# Mutating an antibody Fv against a DUF2190 protein

The target is a bacterial DUF2190 domain-containing protein.

Target sequence: MGPTTGCLEKSVKCTAAIATAFLIAKFGADDDTLSQATAATEPLIGIFQHTTSAAGEEIRVALDGISKVKLGGTVTRGDRLTSDANGKAVAIGAVAGTNYNSIGTALASGVADDIIPVHLCPSRPQG

Starting Fv, numbered sequentially along each chain: VH: QVQLVQSGAEVKKPGASVKVSCKASGYTFTKHAIHWVRQAPGQRLEWMGWISPLNGNTKYSQKFQGRVTITRDTSASTAYMELSSLRSEDTAVYYCAGRGRKYRSDYELDYWGQGTLVTVSS VL: DIQMTQSPSTLSASVGDRVTITCRASQSINKALAWYQQKPGKAPKLLIYDASSLQSGVPSRFSGSGSGTEFTLTISSLQPDDFATYYCQQSSDAPYTFGQGTKVEIK

The structures and binding effects described here may be plausible, but all are computed and none is measured.

## Light CDR1

The first mutant, light K31V, is predicted to improve binding greatly. Light K31 makes a backbone hydrogen bond to target N86, whereas the valine rests against target T38 and A85. Both offer methyl groups, which probably suit a compact nonpolar side chain better than a long, charged one. This mutant becomes the parent, the design on which further mutations are made.

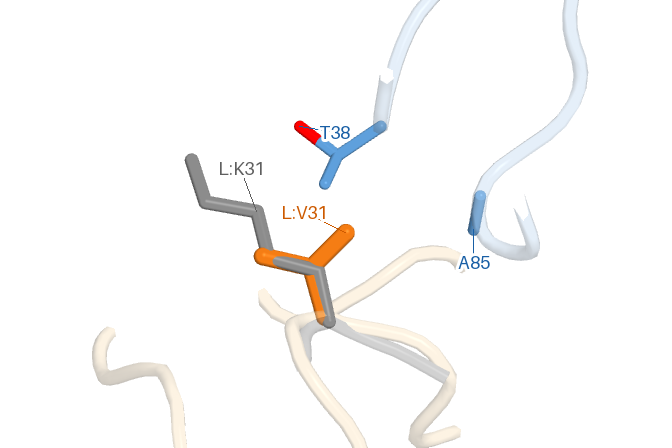
Light K31V near target T38 and A85, with the old binder laid onto the new pose, the old side chain gray, the new one orange and target residues blue. Each close-up shows one of several predicted models, with close polar atoms joined by dashes; the text follows the consensus of the predictions, so the two can differ.

## CDR1 and CDR3 of both chains

Heavy T30D and Y107D with light S91A come out far behind in the prediction. In the parent, heavy Y107 lies against target G72 and K88 and hydrogen bonds to K88 and D113. Heavy T30 grazes target T74, and light S91 bonds through its backbone to target N86. The mutant cannot be placed reliably on the target. Replacing an aromatic ring with a negative charge near target D113 is a plausible cause, though it is not tested alone.

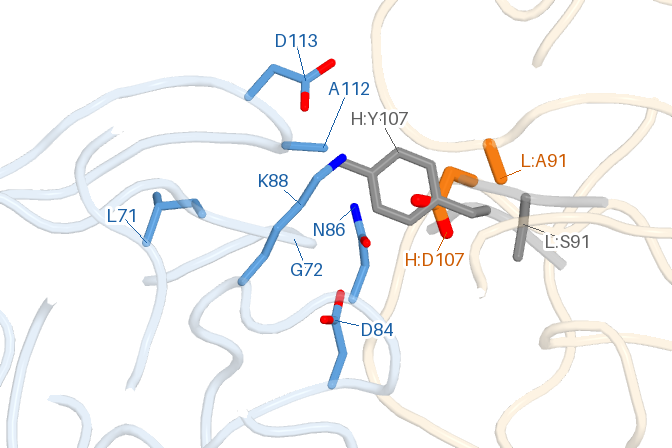
Heavy Y107D and light S91A near target G72, N86, K88 and D113.

## Heavy CDR2 and the light-chain contacts

Combining heavy N55S and R104K with light V31P is predicted to impair binding severely. The parent's heavy N55 touches target V111, while heavy R104 only brushes target V90. Proline restricts the backbone and might disturb the fit of light position 31 against target T38 and A85, but there is no dependable model of the complex to confirm this.

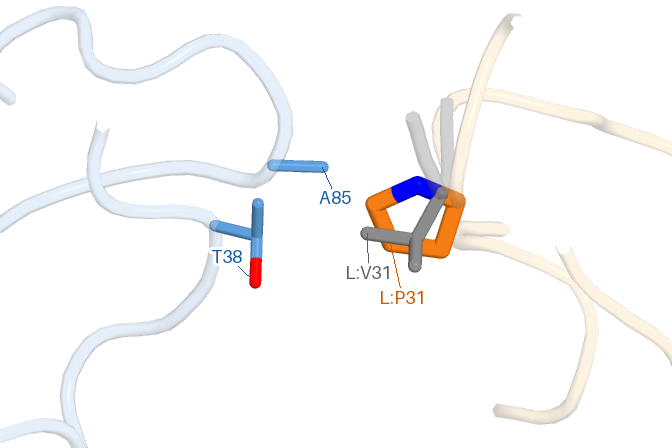
Light V31P near target T38 and A85.

With heavy K31R and N55P and light V31R, the prediction falls far behind the parent, and the binding pose is uncertain. Heavy K31 reaches target T74 through its backbone, a bond that arginine could in principle keep. Likelier liabilities are a proline beside target V111 and the return of a long, charged side chain beside target T38 and A85.

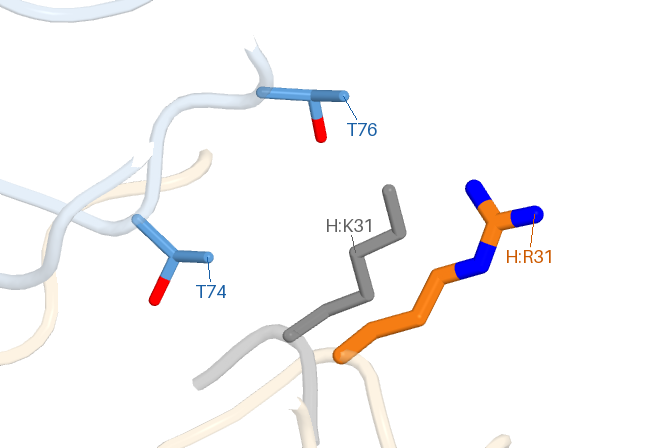
Heavy K31R near target T74 and T76.

Heavy N57K and Y103D with light S91Y come out ahead in the prediction. Heavy N57 scarcely reaches the target, but the longer lysine lies along target V111 and forms a salt bridge with D114. Heavy D103 gives up the tyrosine's contact with target I92, keeps G93, and gains packing and a hydrogen bond with Y100. Light Y91 retains the backbone bond to target N86. Either new polar pairing could contribute, and all three mutations pass into the parent.

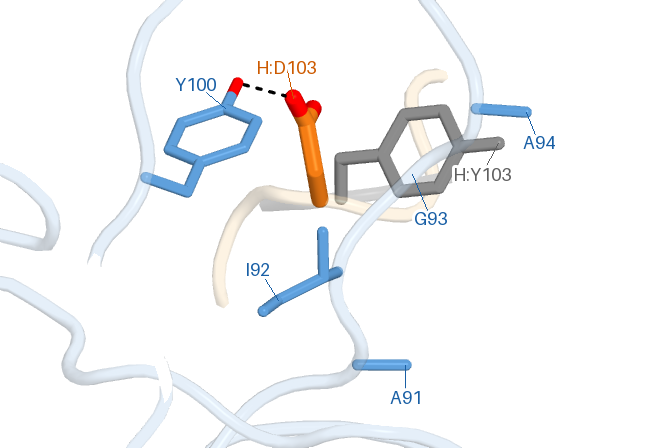
Heavy Y103D near target I92, G93 and Y100.

## Heavy CDR3 and its neighbors

A mutant carrying heavy S52K and Y107R and light V31P is predicted to impair binding greatly. It alters three contacts at once: heavy S52 on target V111, heavy Y107 on target G72, K88 and D113, and light V31 on target T38 and A85. Arginine might pair with target D113, but would also bring a positive charge near K88. No reliable pose emerges, so the cause remains open.

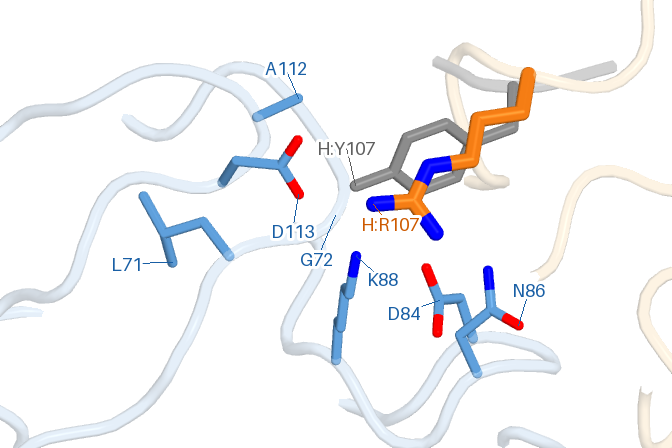
Heavy Y107R laid onto the parent's pose, near target G72, K88 and D113.

Heavy T30Y, R101L and D106I leave the design far behind in the prediction, without a trustworthy pose. In the parent, heavy T30 is marginal and heavy R101 has no stable contact. Heavy D106, however, sits against target G73 and makes a backbone-to-backbone hydrogen bond with G72. That close approach makes the branched isoleucine the leading suspect.

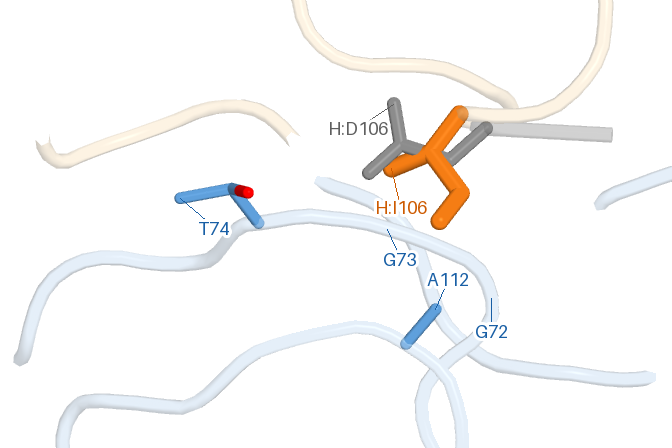
Heavy D106I near target G72, G73 and T74.

Together, heavy A33L, K102R and E108L are predicted to improve binding. Heavy L33 reaches target A112, where alanine makes no steady contact, although heavy W50 loses its own packing there. Heavy K102 only skims target A91, while the arginine forms a salt bridge with target D79. Heavy S105 also gains a hydrogen bond to target D84. Heavy position 108 has no stable contact before or after, so its part is unexplained. All three mutations join the parent, with no way to divide the credit.

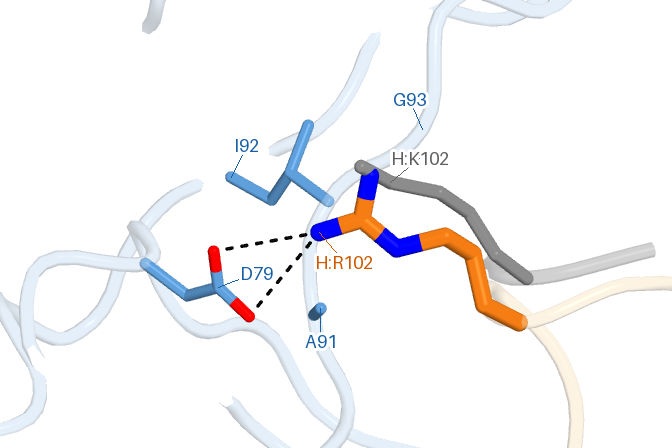
Heavy K102R near target D79 and A91.

Heavy D106V alone comes out far behind in the prediction. Valine still touches target G73, but the backbone bond to G72 disappears. The neighbors suffer too: heavy D103 and Y107 lose their packing on target Y100 and G72, respectively, and heavy S105 loses its bond to target D84. A side chain that branches next to the backbone may reshape the loop, which shows how even a backbone contact can depend on residue identity.

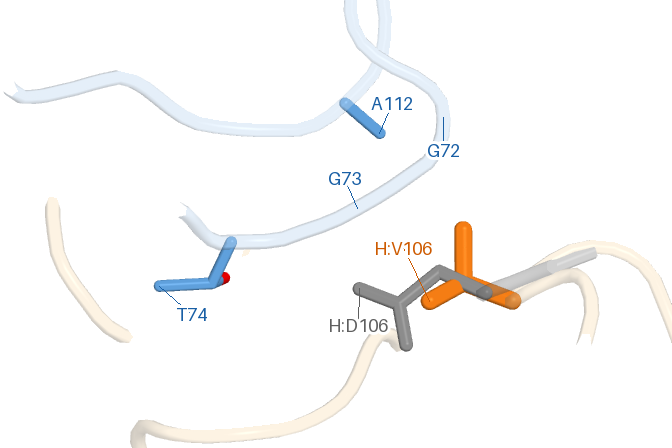
Heavy D106V near target G72, G73 and T74.

## Heavy CDR2 and the two CDR3 loops

Heavy S52D and L54I with light Y91R are predicted to impair binding sharply. Both heavy positions rest on target V111 in the parent, and light Y91 makes a backbone bond to target N86. Placing a carboxylate against a nonpolar valine could be costly, but the mutant's pose is too uncertain to single out a cause.

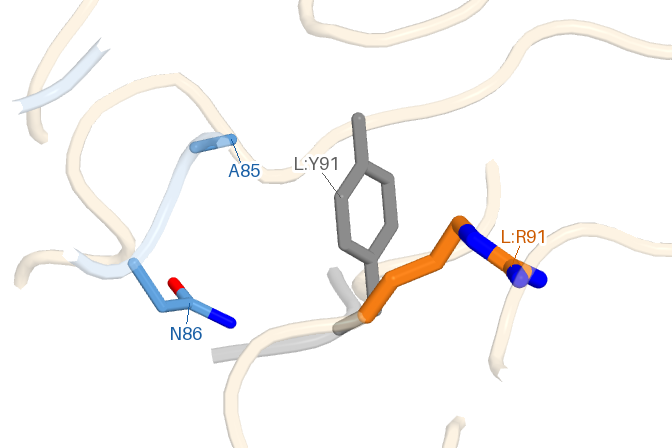
Light Y91R near target A85 and N86.

The single mutation heavy S105K comes out behind in the prediction. Serine fits against target D84 and hydrogen bonds to it. Lysine, despite its complementary charge, merely grazes target G72, which suggests that it is too long for this site. Heavy R104 takes over the salt bridge to target D79 from heavy R102, and heavy D106 gains bonds to target T74, but heavy D103 loses its hold on target Y100.

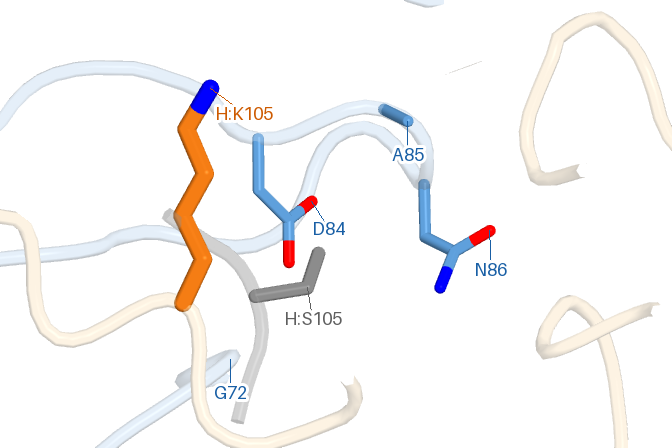
Heavy S105K near target G72 and D84.

## The target's aspartates and nonpolar patches

For heavy K57N and R101V with light V31F, the prediction is far behind the parent. Reverting heavy K57 removes its salt bridge with target D114 and its hydrogen bond to the backbone of A112. Heavy V101 loses faint contacts with target V95 and Y100, and the bulky light F31 keeps target T38 but not A85. Heavy S52 and N55 also leave target V111, and heavy K59 loses its salt bridge with target D113. New packing by heavy K31 and W50 apparently cannot compensate.

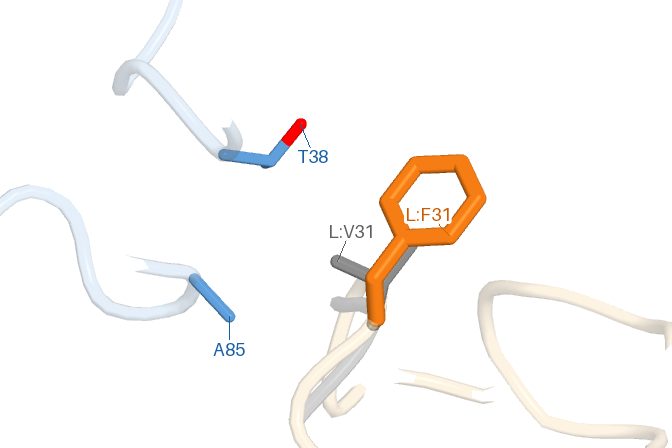
Light V31F near target T38 and A85.

Heavy W50R, R102V and S105Y are predicted to impair binding greatly. Heavy R50 gains a salt bridge with target D114 and a bond to the backbone of A112. However, heavy V102 cannot pair with target D79, and heavy Y105 touches target D84 without hydrogen bonding. The Fv shifts, gaining some contacts but pulling heavy K31, L33 and S52 from their partners. One new salt bridge seems insufficient to offset these losses.

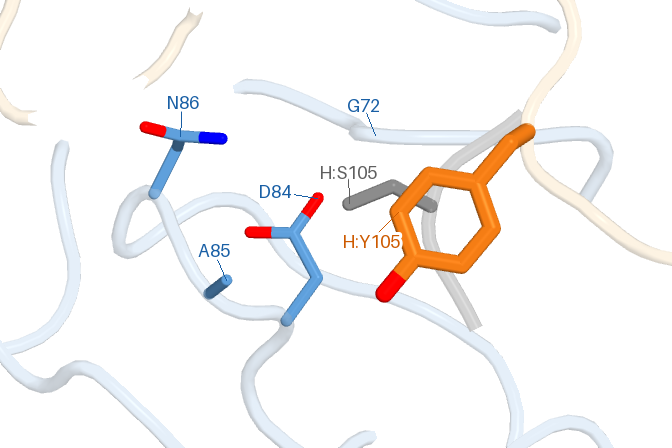
Heavy S105Y near target G72, D84, A85 and N86.

Heavy D103M, S105K and D106H come out far behind in the prediction and give no dependable pose. The parent's residues hydrogen bond to target Y100, D84 and G72, respectively. Heavy S105K is already unfavorable alone, so the larger setback suggests an added cost from one or both aspartate replacements.

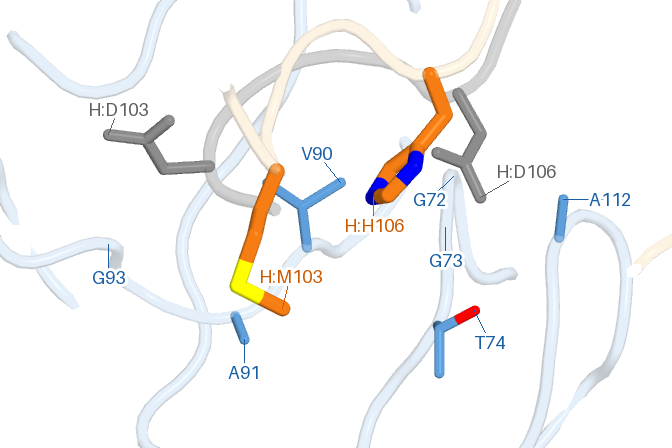
Heavy D106H and D103M near target G72, G73, T74 and G93.

## The whole interface

The best design overall carries light K31V and S91Y and heavy A33L, N57K, K102R, Y103D and E108L. It comes out far ahead of the starting Fv in the prediction, with a confidently modelled interface.

Final sequence: VH: QVQLVQSGAEVKKPGASVKVSCKASGYTFTKHLIHWVRQAPGQRLEWMGWISPLNGKTKYSQKFQGRVTITRDTSASTAYMELSSLRSEDTAVYYCAGRGRRDRSDYLLDYWGQGTLVTVSS VL: DIQMTQSPSTLSASVGDRVTITCRASQSINVALAWYQQKPGKAPKLLIYDASSLQSGVPSRFSGSGSGTEFTLTISSLQPDDFATYYCQQYSDAPYTFGQGTKVEIK

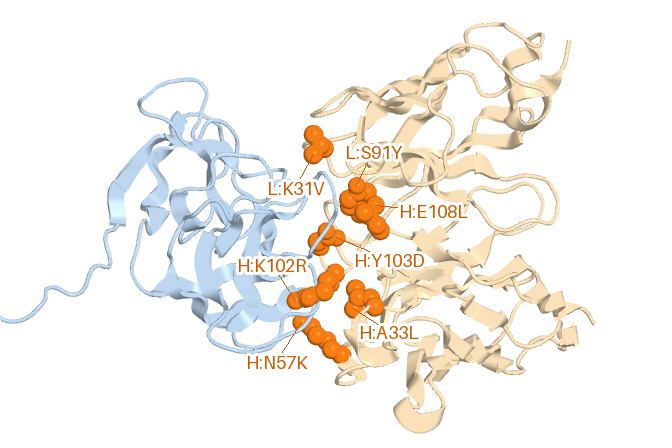
The final complex, with the target pale blue, the binder pale orange and side chains that differ from the start as orange spheres.

The predictions favor nonpolar side chains of moderate size on the target's small hydrophobic patches. Valine at light 31, against target T38 and A85, is the only gain isolated by a single mutation. Leucine at heavy 33 covers target A112, while heavy S52, L54 and N55 surround target V111.

They also favor long, basic side chains at heavy 57, 59 and 102, facing target D114, D113 and D79, although the support comes from combined mutations and modelled contacts. Heavy CDR3 does best with aspartate at 103 for target Y100, a small serine at 105 for target D84, aspartate at 106 along target G72 and G73, and tyrosine at 107 between target K88 and D113.

The clearest choices to avoid are valine at heavy 106 and lysine at heavy 105. Charged residues at heavy 52 or 107, and proline, arginine or phenylalanine at light 31, are also suspect, though they appear only alongside other mutations.